# Designing a nanobody against a bacterial ribbon-helix-helix protein

The target was a bacterial ribbon-helix-helix domain-containing protein.

Target sequence: MVATARLGAERPDKPKVSRGAPARSAIEDATRPLDRMFALCPTDPSQEYKPLRRSIRLHGHSTTLRLEKAFWTVLEELAAKQGSTLAALITRIHDHCVGTDQKNLASCLRVVCLQYIETCR

Starting nanobody, numbered sequentially along the chain: DVQLVESGGGLVNPGGSLRLSCAASGRPISSLTMGWFRQAPGKEREFVVAIDWDGNTLDAVSLEGRFTISRDNAKNTVYLQINSLRPEDTAVYYCASTPSNSFTVILNGGPGTYWGQGTLVTVSS

The two are predicted to dock like this:
């Protein structure tokens, strides 16, 4: 499951153990998108929201990017589908964003991940 | 197959430094993605740092840059430099490897991931 920026809020883990038979309230909660996502996600999501810093080469220069694990996973998946390295993919996204007064490559990358999930996955 | 042997753990004072080693055999580390993980008592194993085939690194930002991975291809060994040690750094530290040039693969584990036996670091409180 791919995390989105809207899922960055802190929350308690949902218990693994339900009342006897599957509870009606758990099923009703799972029909709403956020409730369903929390029911399907790992019980301790705190590690999934922590950023990972990765060194990357852009146009021959070493730089670092900080993205949460889920975004790194999606970017690697997209790079594989493009038949390119992750560095080449990120460089292409960077160049696409530069002409629009974008100051934050990480933000561009997160948006691309969402667009990919919605339209091309 | 790959074997990994960690060493260098021990008892250290807060604020100190320690360097852990992971000697690999069976495959050159230049063709492995190598990583360090740790597991504190009663907690899930967590990612610390990794280095890919090309020398690019990945690290957990929450650890505030106190953990640095490096490698020596001639000795087929990776290192973990731990600085500004804190009591919460007390854990068993594990070296891991995967033949994939992918940080995502080593983060997820699974088939083809090799682990050392671990080395204990204890930071006095």
């Amino acid at each position: 499951m791919v995390a989105t920026a809207r899922l960055g809020a802190e929350r308690p883990d949902k218990p693994k153990v339900s009342r006897g038979a599957p509870a009606r309230s758990a099923i009703e909660d799972a029909t709403r998108p956020l409730d369903r996502m929390f029911a399907l996600c790992p019980t301790d999501p705190s590690q999934e929201y922590k950023p990972l810093r990765r060194s990357i080469r852009l146009h021959g220069h070493s730089t670092t990017l900080r993205l949460e694990k889920a975004f790194w996973t999606v970017l690697e998946e997209l790079a594989a589908k493009q038949g390119s390295t992750l560095a080449a993919l990120i460089t292409r996204i960077h160049d696409h964003c530069v002409g629009t007064d974008q100051k934050n490559l990480a933000s561009c990358l997160r948006v691309v991940c969402l667009q990919y999930i919605e339209t091309c996955r | 197959d790959v074997q990994l042997v960690e060493s260098g753990g021990g008892l250290v004072n807060p604020g100190g430094s320690l360097r852990l080693s992971c000697a690999a055999s069976g495959r050159p580390i230049s063709s492995l993605t190598m990583g360090w993980f740790r597991q504190a008592p009663g907690k899930e194993r967590e990612f610390v740092v990794a280095i890919d085939w090309d020398g690019n690194t990945l690290d957990a930002v929450s650890l505030e840059g106190r953990f640095t991975i490096s490698r020596d291809n001639a000795k087929n060994t990776v290192y973990l430099q731990i600085n500004s040690l804190r009591p919460e750094d007390t854990a068993v530290y594990y070296c891991a490897s995967t033949p994939s040039n992918s940080f995502t693969v080593i983060l997820n584990g699974g088939p083809g991931t090799y682990w050392g036996q671990g080395t204990l670091v204890t930071v006095s409180s």

All structures and binding effects described here were computed, not measured.

## CDR2 and the target's strand

Round 1 paired D59->W in the nanobody's CDR2 with F103->Q in CDR3. D59 had met the target's R53 through a backbone hydrogen bond, packing and a salt bridge, while F103 had rested against neighboring R54. The pair was predicted to be severely damaging, and no reliable pose emerged. Losing the charge pairing or the aromatic packing could each have been responsible.

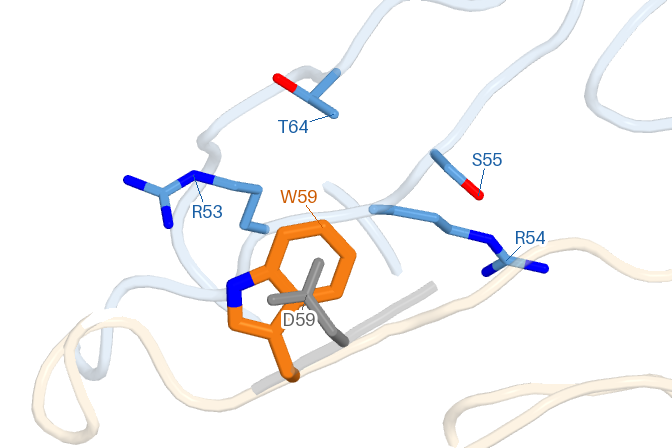
D59->W near target R53, R54 and S55, with the old side chain in gray, the new one in orange and target residues in blue. These views use one predicted model apiece and draw its polar contacts as dashes; some don't hold up in repeat predictions, and the text doesn't count them.

Round 2 tried L58->F on a CDR2 leucine nestled against the target's L52 and R54. The variant was expected to be a weaker binder, and its placement was uncertain. Both side chains are hydrophobic, so the rigid, bulkier ring may simply have fitted less well.

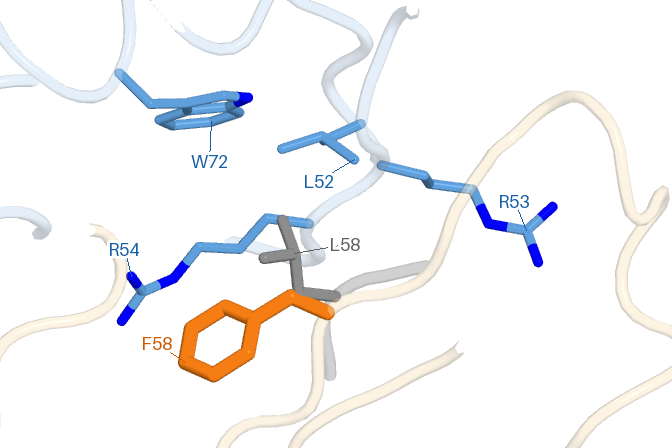
L58->F among target L52, R53, R54 and W72.

Round 3 made N56->H, where the CDR2 asparagine only grazed target S55. This was computed to be unfavorable. Histidine also just grazed S55. Elsewhere, the backbones of binder F103 and T104 gained hydrogen bonds to target E76, while binder E44 drew near the like-charged target D44. These mixed changes offered no clear explanation.

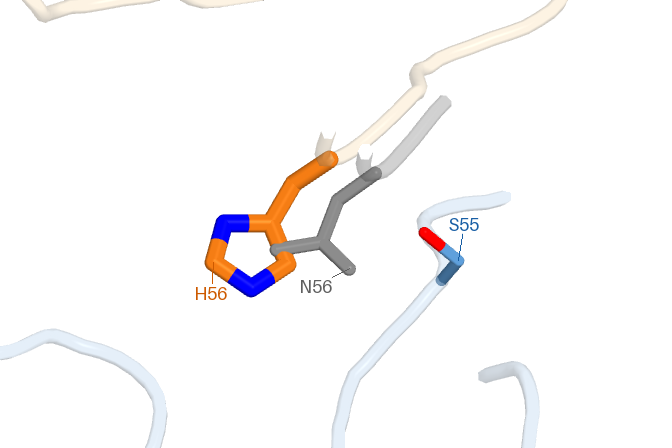
N56->H beside target S55.

Round 4 combined T57->I, D59->Q and F103->W. Binder T57 had hydrogen bonded to target S55 through its backbone, D59 had paired with R53, and F103 had leaned on R54. The result was far less likely to bind, by the model, and had no dependable pose. Glutamine cannot form a salt bridge, but its share of the loss could not be separated out.

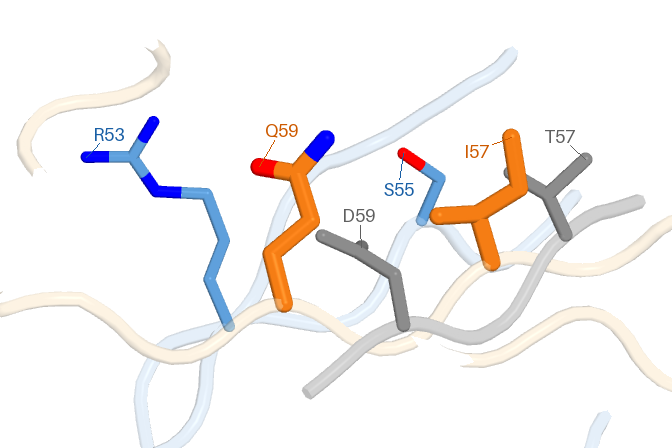
D59->Q and T57->I along target R53 and S55.

## CDR3 and the target's helix

Round 5 introduced L107->Q at a CDR3 leucine lying against target K69. This mutation alone was predicted to diminish binding sharply, leaving the complex unresolved. Lysine has a long hydrocarbon stem beneath its charge, and leucine probably covered it better than a polar amide could.

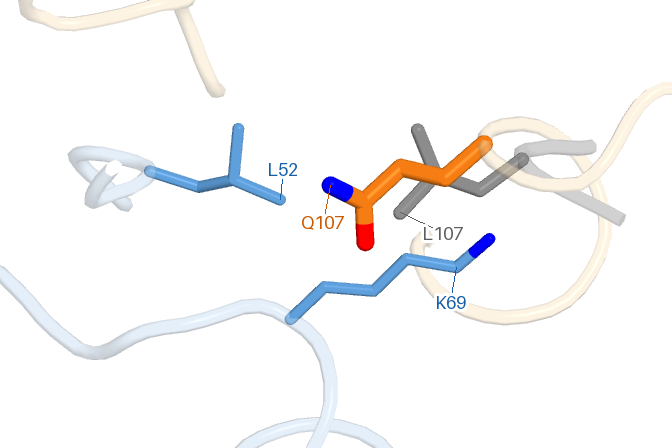
L107->Q, overlaid on the earlier pose, with target L52 and K69.

Round 6 tested T104->K. The binder's threonine had sat against T73 and hydrogen bonded to E76 on the target's helix. The change was computed to be highly unfavorable, with no trustworthy pose. Although lysine might seem a natural partner for glutamate, this spot likely needed a short hydrogen-bonding side chain.

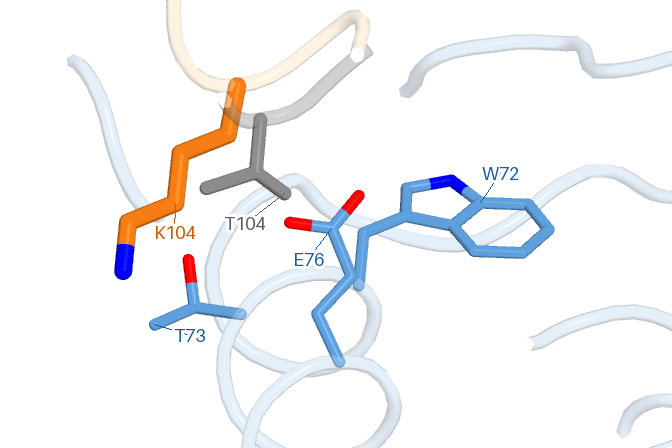
T104->K near target W72, T73 and E76.

Round 7 brought together T57->L, S102->T and T104->D. Binder T57 had bonded to the target's strand at S55, S102 and T104 had both hydrogen bonded to E76, and T104 had also touched T73. The trio was predicted to be damaging. L57 preserved the backbone bonds, but T102 hardly reached E76, and D104 pressed against it without a hydrogen bond. Binder E44 also approached target D44. Trading hydrogen bonds to E76 for a nearby negative charge was a plausible cause.

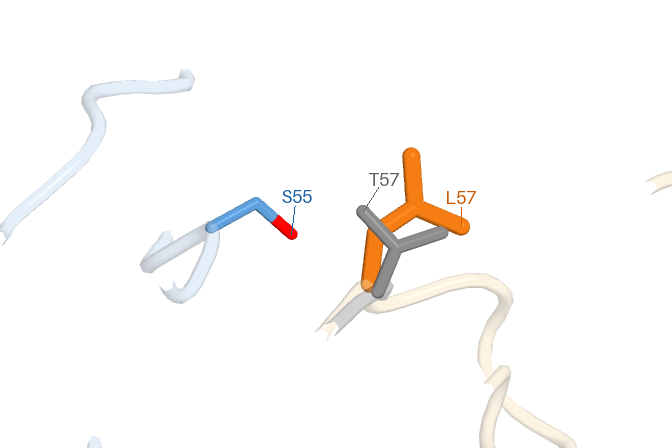
T57->L beside target S55.

## The strand edge around S55

In round 8, N56->T and T57->E replaced the binder residue that brushed target S55 and the one whose backbone bonded to it. This design was expected to be a much weaker binder. It could not be placed with confidence, so no contacts were available to explain the loss.

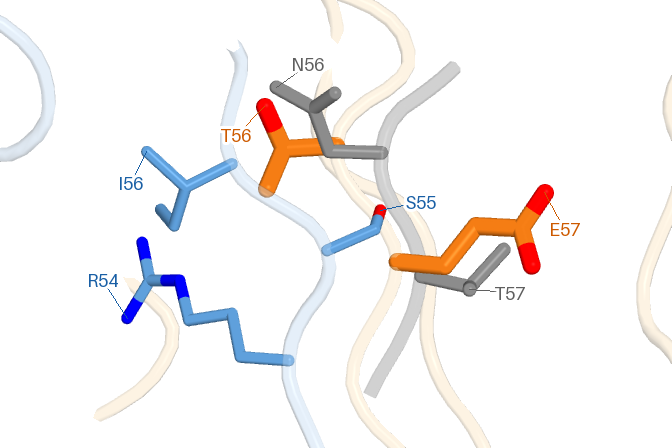
T57->E and N56->T facing target R54, S55 and I56.

Round 9 applied T57->V and D59->E to the binder residues paired with target S55 and R53, respectively. Together they were predicted to diminish binding greatly, and no convincing pose was found. Valine keeps threonine's shape and glutamate keeps aspartate's charge, so the missing hydroxyl, the longer acid or both may have mattered.

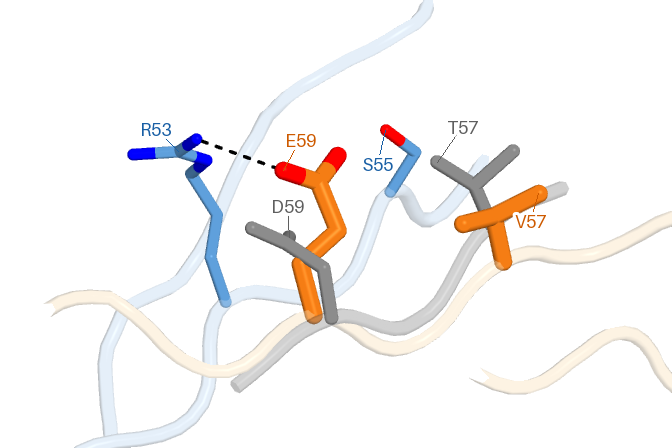
D59->E and T57->V with target R53 and S55.

## Both loops, around R54 and E76

Round 10 made N56->D, S102->F and T104->S. Binder N56 had skimmed target S55, S102 and T104 had hydrogen bonded to E76, and T104 had also rested on T73. The combination was predicted to be advantageous and became the working design.

F102 spread across the target's E76, A79 and A80. S104 held E76 through both side chain and backbone, and the backbone of F103 bonded to it too. D56 lightly touched the stretch from R54 to R57, while binder D52 gained a salt bridge to R54. Small alanines leave room for a ring to lie against a helix, which may have helped, though no mutation was tested alone.

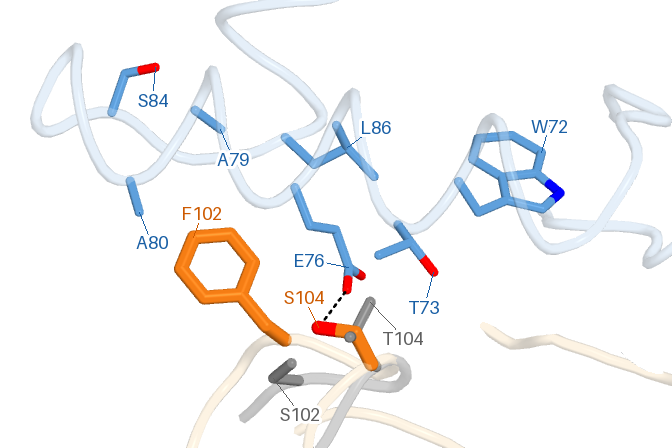
S102->F and T104->S with target residues including T73, E76, A79 and A80.

Round 11 tried T57->H, F102->K and F103->N on the new working design. Binder T57 had hydrogen bonded to target S55, F102 had covered the helix, and F103 had touched R54 while bonding to E76. The variant was much less likely to bind, by the model, and lacked a credible pose. Replacing both rings with polar side chains probably removed useful packing.

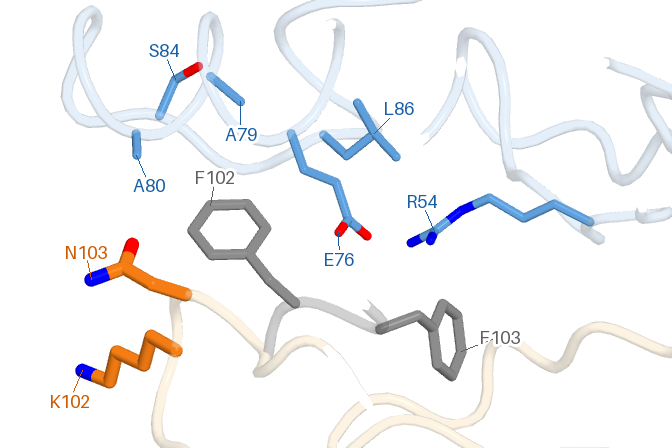
F102->K and F103->N, overlaid on the earlier pose, near target R54, E76, A79 and A80.

Round 12 put D59->R and S104->K in place of the binder's salt bridge partner for target R53 and its hydrogen bond partner for E76. This was computed to be strongly unfavorable, and the pose became uncertain. Arginine would be expected to repel R53, and lysine at 104 had already fared badly alone.

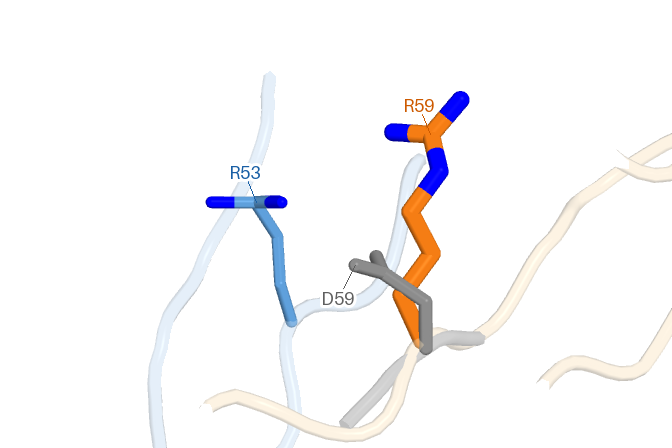
D59->R, overlaid on the earlier pose, next to target R53.

Round 13 combined D56->F, L58->E and S104->Y. Binder D56 had lain loosely along target R54 to R57, L58 had packed against L52 and R54, and S104 had bonded to E76. The set was predicted to be very damaging, with no reliable placement. A charge beside the target's L52, or a large ring in serine's place, could have been costly.

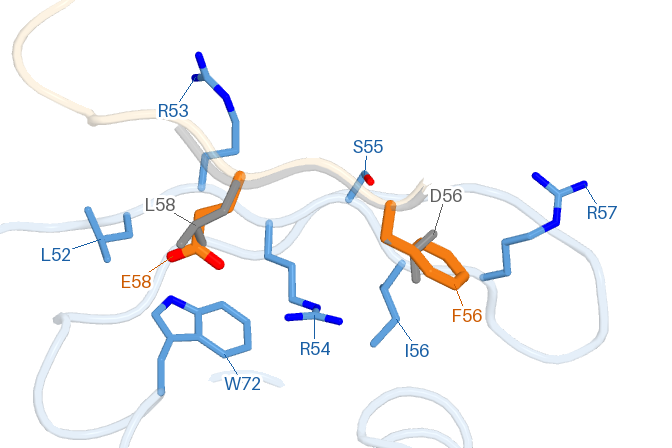
L58->E and D56->F, overlaid on the earlier pose, near target L52 to R57 and W72.

Round 14 added only a hydroxyl, with F103->Y. The binder's phenylalanine had rested on target R54, its backbone bonded to E76. Tyrosine was expected to make a weaker binder. It kept both interactions, so the contacts left the loss unexplained.

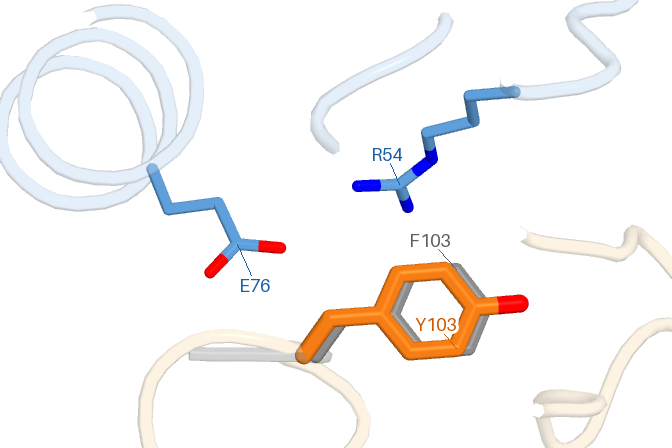
F103->Y with target R54 and E76.

Round 15 made V105->P at a CDR3 position with no consistent target contact. It was predicted to boost binding and joined the working design. Proline made no lasting contact either, and a salt bridge from binder E46 to target K50 disappeared. The contacts did not explain the gain, but proline restricts the backbone and may have steadied the loop.

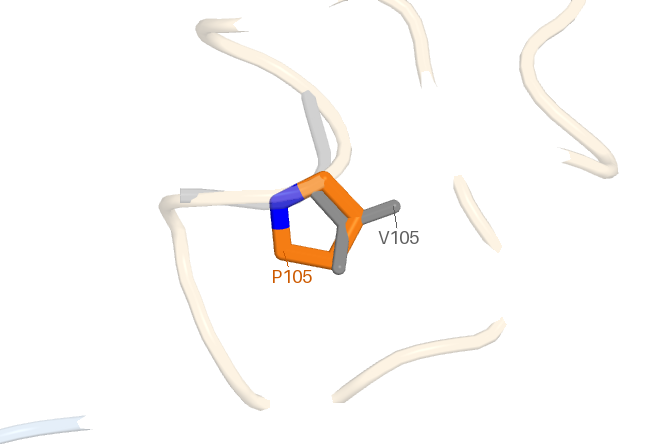
V105->P, with the old binder overlaid on the new pose and no target residue close enough to draw.

Round 16 paired D56->E with F102->V. By now binder D56 formed a salt bridge with target R54, while F102 still covered E76, A79 and A80. The pair was computed to be unfavorable. E56 made only glancing contact along R54 to R57, V102 reached only E76, and binder E44 moved near target D44. The lost salt bridge and the smaller footprint on the helix were both likely contributors.

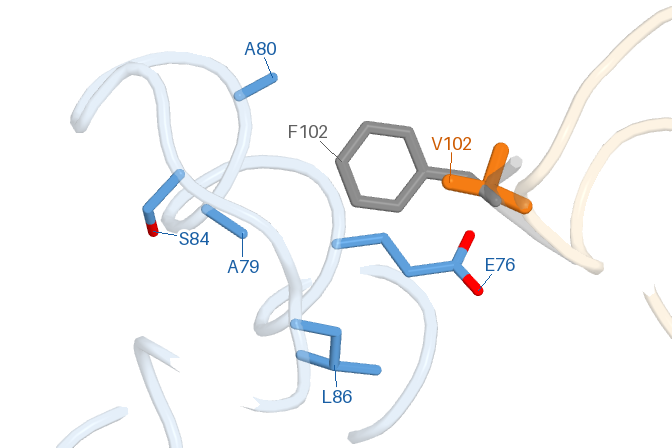
F102->V near target residues including E76, A79 and A80.

Round 17 introduced D52->N and T57->I in CDR2. Binder D52 had formed a salt bridge with target R54, and T57 had hydrogen bonded to S55. This variant was more likely to bind, by the model, and became the working design.

The pose shifted, leaving N52 only brushing R54 and I57 in faint contact with R53 to S55. Binder L58 came away from R54, and N108 lost its hydrogen bond to K69. In exchange, framework E44 packed against target D44, while E46 packed against Q47 and regained its salt bridge to K50. The gain may have come from this overall repositioning. T57->I had also appeared in round 4, which suggests that its companion mutations or the surrounding design mattered.

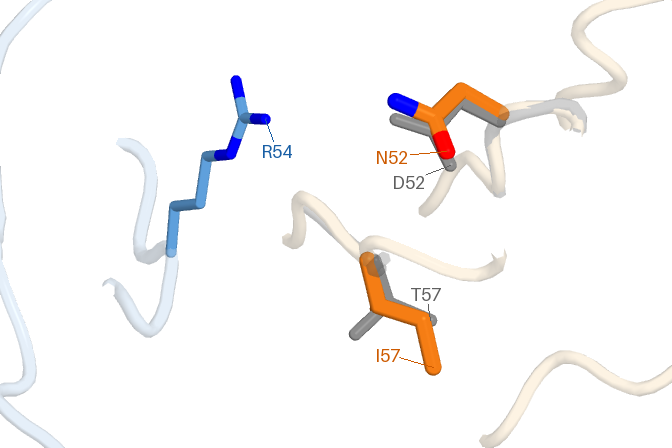
T57->I and D52->N near target R54, with the old binder overlaid on the new pose.

## The whole interface

The round 17 design was the best overall, carrying D52->N, N56->D, T57->I, S102->F, T104->S and V105->P. It was expected to be a much stronger binder than the starting nanobody, and its interface was predicted with confidence.

Final sequence: DVQLVESGGGLVNPGGSLRLSCAASGRPISSLTMGWFRQAPGKEREFVVAINWDGDILDAVSLEGRFTISRDNAKNTVYLQINSLRPEDTAVYYCASTPSNFFSPILNGGPGTYWGQGTLVTVSS

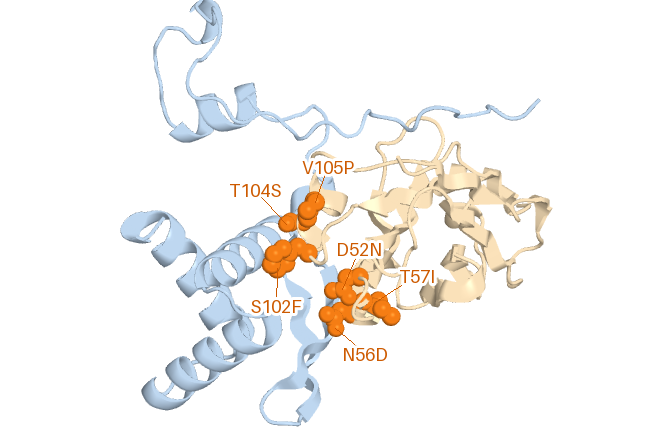
The final complex, with the target in pale blue, the binder in pale orange and side chains changed from the start as orange spheres.

Along the target's strand, the predictions favored short acids facing the arginines: binder D59 for R53 and D56 for R54. Every design that replaced D59 fared much worse, though each carried other mutations too. The backbones of D59 and V61 paired with target R53 and P51, while binder F47, L58, V61 and L107 formed a hydrophobic cluster around target L52. Leucine was preferred to phenylalanine at 58, where it also met W72, and to glutamine at 107, where it covered K69.

On the helix, the predictions favored a binder phenylalanine at 102 over E76 and A80, and a small hydroxyl side chain at 104 to bond with E76. Behind these, phenylalanine at 103 rested on R54, and proline at 105 helped without steady target contact. Binder N108 ended up hydrogen bonded to T73, and E46 paired with K50 in a target loop.

The predictions argued against long, bulky or charged residues at binder position 104, polar replacements for the packing leucines and phenylalanines, and even an added hydroxyl at 103. The hydrogen bonds to target S55 and the salt bridge from binder position 52 were dispensable, at least once the pose shifted.